Substitutions in a nanobody modelled against a Streptomyces integrase

Target (integrase, possibly a single domain): MRFHPFPDDLVTAQRSWTATYEELAHPHATSTTLLRRRLLRLSVQLHFHPYWAHPRPAAGRAELRQLVREQRASRGRTA

Starting nanobody: QVQLQESGGGLVQAGGSLRLSCVASGRTSHILVNVWFRQAPGKERKFVAAILDDEPLYAESVKGRFTISRDNAKNTVHLQMNSLKPEDTAVYYCHSDLDPDGEEYWGKGTQVTVSS

Predicted complex (target, then binder):
Amino acid sequence: MRFHPFPDDLVTAQRSWTATYEELAHPHATSTTLLRRRLLRLSVQLHFHPYWAHPRPAAGRAELRQLVREQRASRGRTA
Amino acid sequence: QVQLQESGGGLVQAGGSLRLSCVASGRTSHILVNVWFRQAPGKERKFVAAILDDEPLYAESVKGRFTISRDNAKNTVHLQMNSLKPEDTAVYYCHSDLDPDGEEYWGKGTQVTVSS
């Protein structure tokens, strides 16, 4: 189990953003208007999350994206 | 590798209009979220508007007054600001998210000043 400083809602938003982006990038994607709207709402949520208001957050956006990539890889490998 | 340049700011009377532009140069992707935000001196950044392709999203404080649009042929995003109010006074920044791997691109900002 990996520990991280990010709030759960921030991790959930990043996970949803990544899944939505991958779904929209799929060659045969359908319902792309709904996916674009979801990606937009998630982008705003991620950019303006209160976690980033701290002057020196314990971890940054790159670390958040890396955490989500590791979680996705772990689910595919161990689940 | 991507540069963003905002333009179109200036001084305008309340009730007036301005049109901001954000020109991207360099490589862009098919999935390109552009965000306008603004920051007044000593205050936190505030979301204004965002667009992905032709799908816009607005902050409640600007709905009906501001319109975001995108010109893919010129890699330019516009923010048409109508019915301007003194509370719209801020530096306006554009931001572009071109890549899920964390590449973020920020402009230098353009000053908008609305006099009463």
């Amino acid at each position: 189990m990996r520990f991280h400083p990010f709030p759960d809602d921030l991790v959930t938003a990043q996970r949803s953003w990544t899944a939505t982006y991958e779904e929209l990038a799929h060659p045969h994607a359908t319902s792309t208007t709904l996916l674009r709207r979801r990606l937009l709402r998630l982008s705003v949520q991620l950019h303006f999350h209160p976690y980033w208001a701290h002057p020196r957050p314990a971890a940054g956006r790159a670390e958040l994206r890396q955490l989500v990539r590791e979680q996705r890889a772990s689910r595919g490998r161990t689940a | 590798q991507v540069q963003l340049q905002e333009s179109g700011g200036g001084l305008v009377q309340a009730g007036g209009s301005l049109r901001l532009s954000c020109v991207a140069s360099g490589r862009t992707s098919h999935i390109l979220v552009n965000v306008w935000f603004r920051q007044a001196p000593g205050k936190e950044r505030k979301f204004v508007a965002a667009i992905l392709d032709d799908e816009p999203l607005y902050a409640e404080s600007v709905k009906g007054r501001f319109t975001i649009s995108r010109d893919n042929a010129k890699n330019t995003v516009h923010l048409q600001m109508n019915s301007l109010k003194p509370e719209d006074t801020a530096v306006y920044y554009c931001h572009s998210d071109l890549d899920p791997d964390g590449e973020e691109y920020w402009g230098k900002g353009t000053q908008v000043t609305v006099s009463s």

The site is helical, with the target's Trp17, Tyr21, Leu39, Leu40, Val44, His47 and Phe48 lying among arginines 36, 37, 41, 61, 65 and 69. Numbering is sequential along each chain, not by an antibody scheme. All structures and outcomes are computed, and none has been checked by experiment. Each mutant is built on and compared with the template, the best nanobody so far.

Leu57→Glu, in CDR2, underperforms in silico. Leucine packs against target Leu40 and Arg41, whereas glutamate keeps only Leu40, and the binder's Leu52 loses that same residue. Despite the nearby arginine, no salt bridge forms, suggesting that this position serves mainly for nonpolar packing.

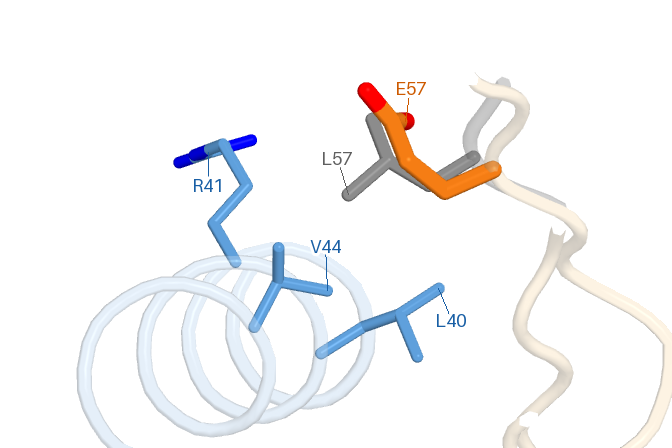
Leu57→Glu with target Leu40, Arg41 and Val44; close-ups show old side chains in gray, new ones in orange and target residues in blue. Throughout, dashed lines are the polar contacts of just the one model drawn; the text goes by what most predictions agree on, which may be fewer bonds.

With Leu57→Asp + Asp97→Gly, computed binding goes down sharply, and no reliable complex emerges. The pair removes both the leucine's packing and the salt bridge from CDR3 Asp97 to target Arg65; their shares of the loss cannot be separated.

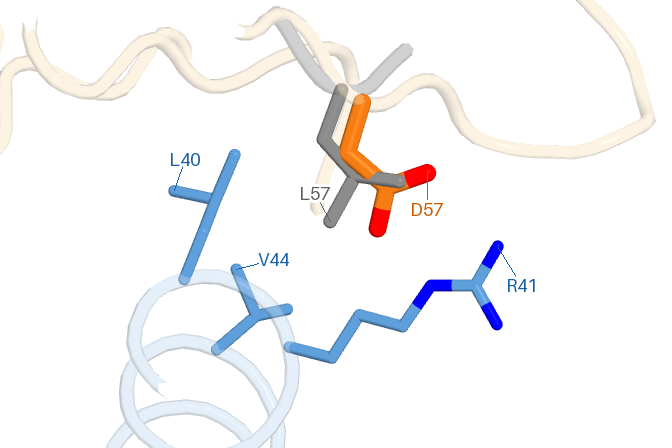
Leu57→Asp with target Leu40, Arg41 and Val44.

Asp97→Ile underperforms the template in silico. It trades the salt bridge to target Arg65 for packing on target His47, while Ile31 in CDR1 loses target Tyr21, Leu24 and Ala25. Gains elsewhere, including binder Val33 against target Leu40, apparently fail to compensate in this template.

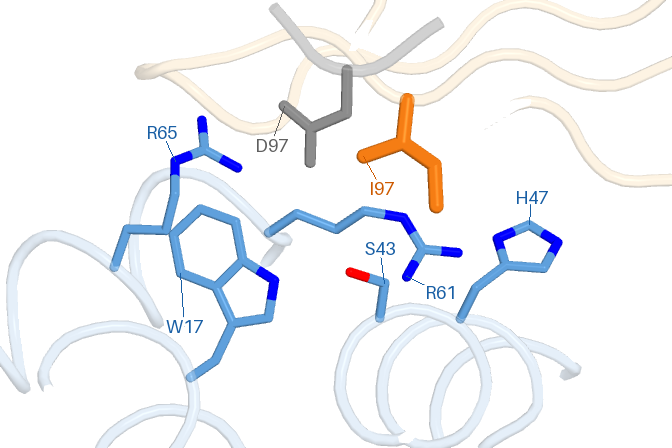
Asp97→Ile with target Trp17, Ser43, His47, Arg61 and Arg65.

Leu57→Ile lowers computed binding. Isoleucine retains target Leu40 but not Arg41, and the binder's Ile31 again loses its partners. Since the two side chains are isomers, shape probably matters here as well as hydrophobicity.

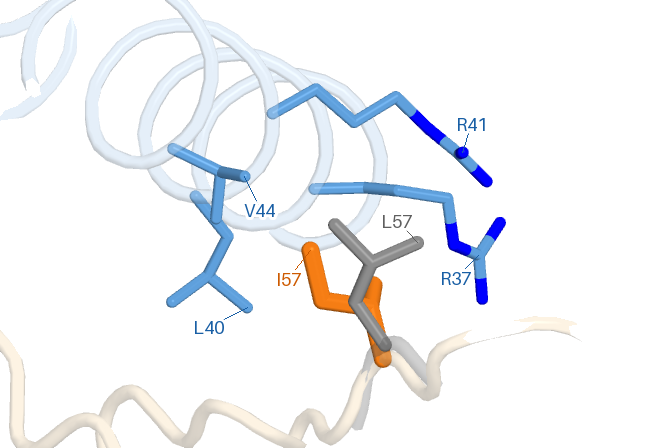
Leu57→Ile with target Arg37, Leu40, Arg41 and Val44.

Leu57→Glu + Asp97→Ile underperforms by a wide margin in silico. Each substitution was unfavorable alone, and together they leave no dependable binding mode, perhaps because CDR2 packing and a CDR3 salt bridge are disturbed at once.

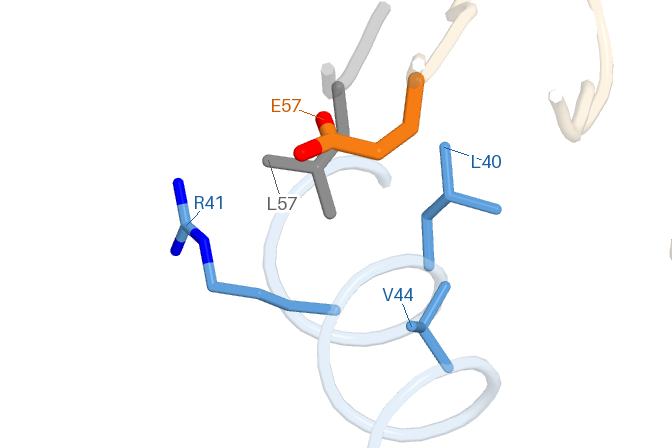
Leu57→Glu with target Leu40, Arg41 and Val44.

For Ile31→Glu, computed binding goes down, and the nanobody's placement becomes uncertain. Isoleucine rests on target Tyr21, Leu24 and Ala25, a largely nonpolar patch that probably offers a carboxylate little in return for shedding water.

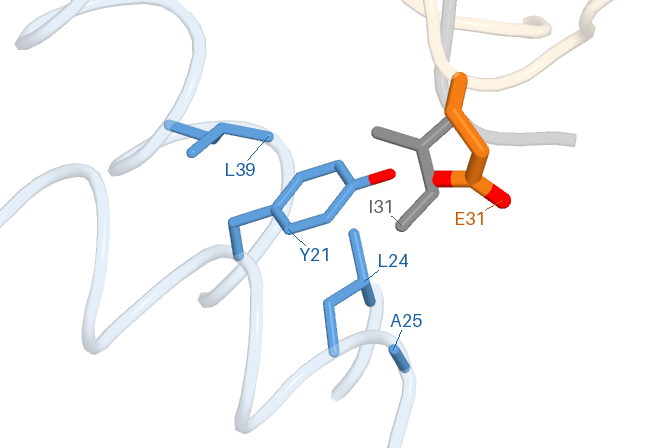
Ile31→Glu with target Tyr21, Leu24, Ala25 and Leu39.

Pro56→Arg, in CDR2, outperforms the template in silico and is carried forward. Both residues only graze target Leu40, so local contacts do not explain the gain. Farther away, binder Asp97 now packs against and hydrogen-bonds to target His47; replacing the rigid proline may let the nanobody settle differently.

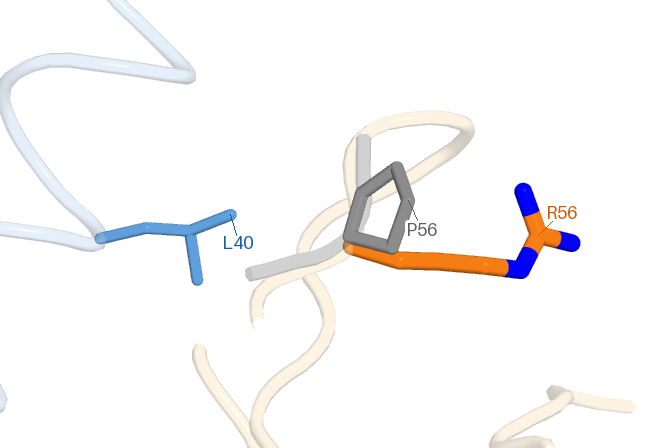
Pro56→Arg with target Leu40.

Computed binding falls steeply with Ala50→Leu + Leu52→Arg, both in CDR2, and the complex cannot be placed reliably. Ala50 only brushes target Leu40, while Leu52 sits against target Arg36, Leu39 and Leu40. Crowding at position 50 or a positive charge beside that arginine could be responsible.

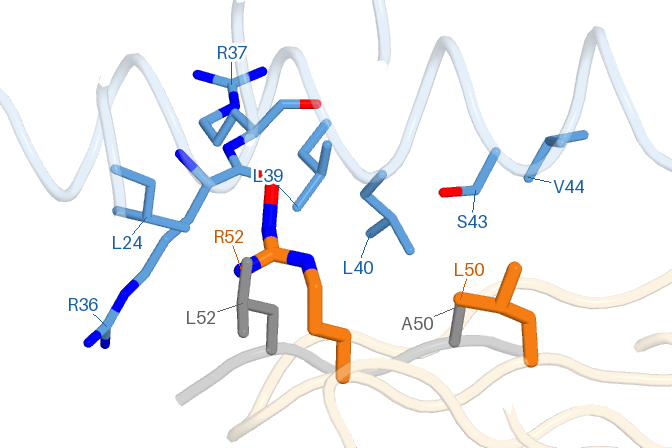
Ala50→Leu + Leu52→Arg with target Leu24, Arg36, Arg37, Leu39, Leu40, Ser43 and Val44.

Leu52→Val + Glu55→Arg also underperforms heavily in silico, with no credible docking. Valine shortens a well-packed side chain. Glu55 lies against target Arg36 and Arg37 and forms a salt bridge with the latter, so reversing its charge plausibly turns attraction into repulsion.

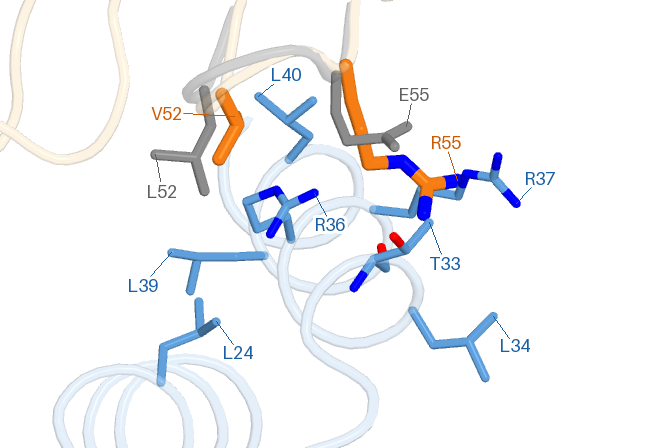
Leu52→Val + Glu55→Arg laid onto the template's pose, with target Leu24, Thr33, Leu34, Arg36, Arg37, Leu39 and Leu40.

Leu52→Val + Asp97→Phe sends computed binding far down, leaving the arrangement unresolved. Besides shortening Leu52, it replaces the hydrogen-bond partner of target His47 with a bulky ring. Neither change is tested alone, so either could dominate.

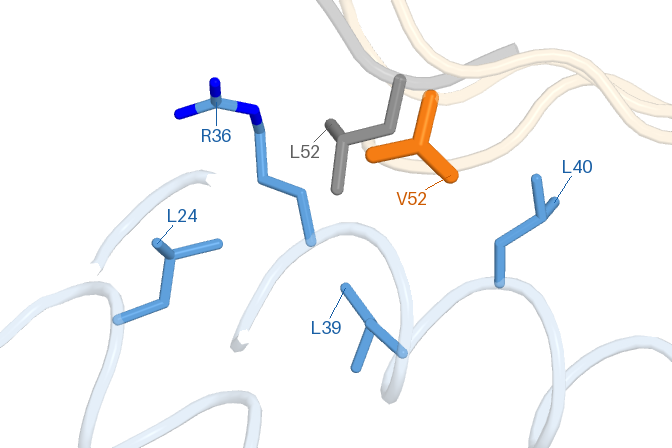
Leu52→Val with target Leu24, Arg36, Leu39 and Leu40.

Pro100→Val + Glu104→Lys, in CDR3, underperforms in silico. Proline packs on target Trp17, Thr18 and Tyr21, but valine merely skims target Arg61 and Arg65. Lysine makes no lasting contact, where glutamate lay against both arginines and paired with Arg65. Binder Asp97 and Asp99 also lose target His47 and Tyr21, respectively, suggesting a displaced loop.

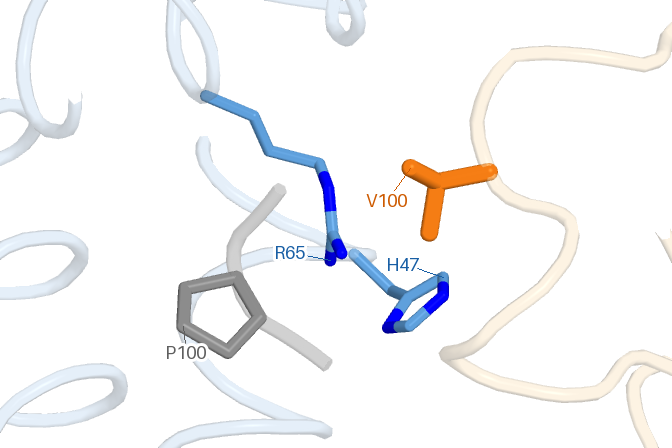
Pro100→Val with target His47 and Arg65, the template laid onto the mutant's pose.

With Leu52→Trp + Pro100→Ile, computed binding drops greatly, and no trustworthy complex is obtained. Tryptophan may be too large for the space by target Arg36, Leu39 and Leu40, while isoleucine gives up the proline ring that fits against target Trp17, Thr18 and Tyr21.

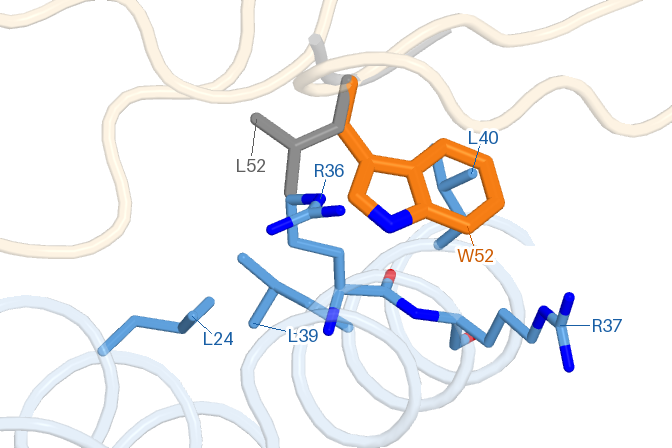
Leu52→Trp laid onto the template's pose, with target Leu24, Arg36, Arg37, Leu39 and Leu40.

Asp99→Arg + Glu104→Ser, in CDR3, raises computed binding and becomes the template. Arginine packs on target Tyr21 as aspartate did, while serine forgoes the salt bridge to target Arg65 and only lightly touches that residue and His47. In CDR1, Ile31 loses its patch, but Leu32 gains target Trp17, Tyr21 and Leu39. This repacking may underlie the gain, which cannot be assigned to either substitution.

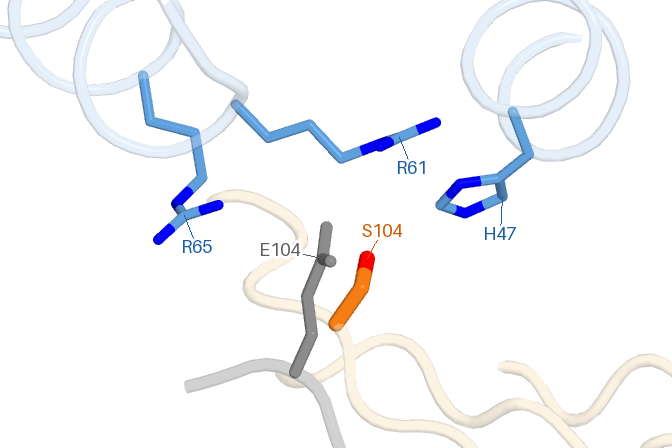
Glu104→Ser with target His47, Arg61 and Arg65.

Pro100→Met underperforms markedly in silico. Methionine keeps target Tyr21 and adds a backbone hydrogen bond to target Arg69. Although other packing appears, binder Leu32 loses target Leu39, and the hydrogen bonds from binder Asp97 and Asp101 to target Ser43 and Gln14 disappear. Proline probably helps hold CDR3 in a useful shape.

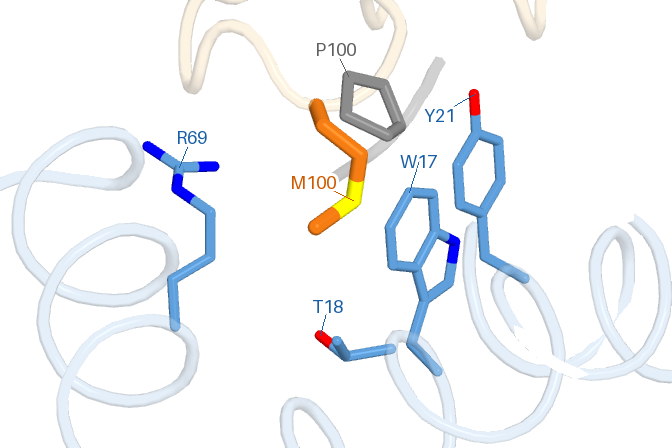
Pro100→Met with target Trp17, Thr18, Tyr21 and Arg69.

Asp97→Ile, made on the current template, outperforms it in silico and is retained. Here aspartate hydrogen-bonds to target Ser43 and His47 rather than pairing with Arg65. Isoleucine keeps the packing on His47 and adds target Trp17, and the backbone of binder Gly102 gains a hydrogen bond to His47. The earlier loss with this substitution likely reflects its context: it then cost a salt bridge and did not reach the tryptophan.

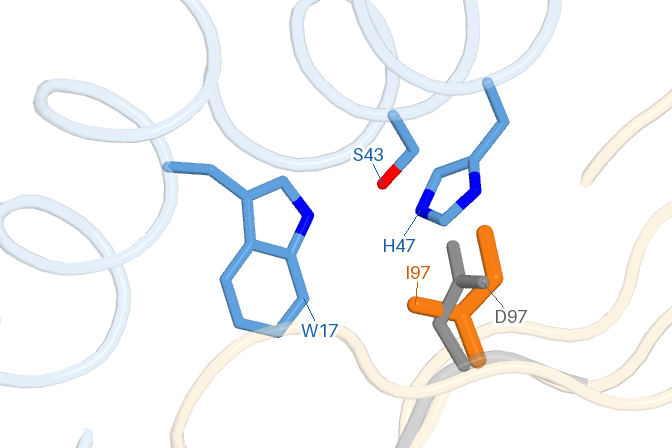
Asp97→Ile with target Trp17, Ser43 and His47.

For Ile51→Ser + Leu57→Arg, in CDR2, computed binding goes down substantially. Position 51 stays marginal to target Leu40, and arginine still packs on target Leu40 and Arg41. Binder Glu103 gains a salt bridge to target Arg65, but binder Leu32 loses target Trp17 and Leu39, and binder Val33 loses Leu40. Like charges near target Arg41, or weaker internal support from position 51, may shift the nanobody.

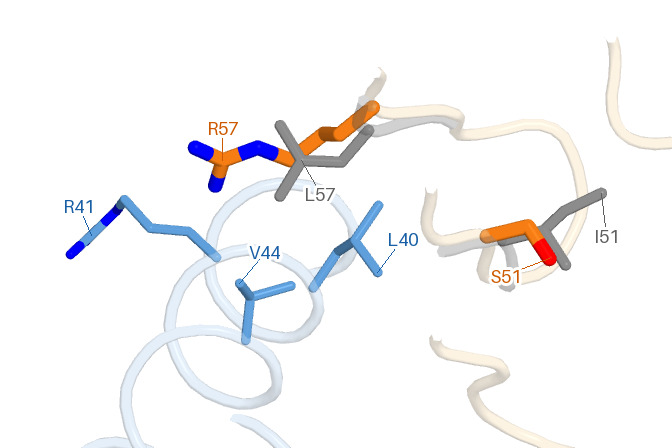
Ile51→Ser + Leu57→Arg with target Leu40, Arg41 and Val44.

The best design carries Pro56→Arg + Asp97→Ile + Asp99→Arg + Glu104→Ser. It far outperforms the starting nanobody in silico, and its interface is predicted with confidence.

Final nanobody: QVQLQESGGGLVQAGGSLRLSCVASGRTSHILVNVWFRQAPGKERKFVAAILDDERLYAESVKGRFTISRDNAKNTVHLQMNSLKPEDTAVYYCHSILRPDGESYWGKGTQVTVSS

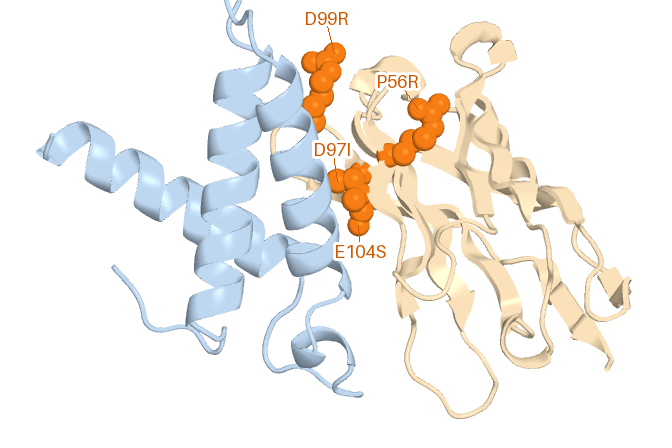
The final complex, with the target pale blue, the binder pale orange and side chains that differ from the start as orange spheres.

The predictions favor a nonpolar center with acidic edges. Binder Leu52 and Leu57 cover target Leu40 and its neighbors, while binder Val35, Phe37 and Phe47 meet the surface around target Phe48. Binder Leu32 and Ile97 flank target Trp17, and binder Arg99 and Pro100 rest on target Tyr21. At the edges, binder Asp53, Asp54 and Glu55 pair with target Arg36 or Arg37, and binder Asp101 with target Arg65 and Arg69.

The models favor keeping leucine at binder positions 52 and 57 and proline at 100, although position 52 was only changed alongside others. They prefer arginine to proline at 56, and isoleucine at 97 only in the later template carrying Arg56, Arg99 and Ser104. They disfavor acids on nonpolar patches and, less certainly, positive charges facing the target's arginines. Not every salt bridge is needed: the one from binder Glu104 is given up while computed binding goes up.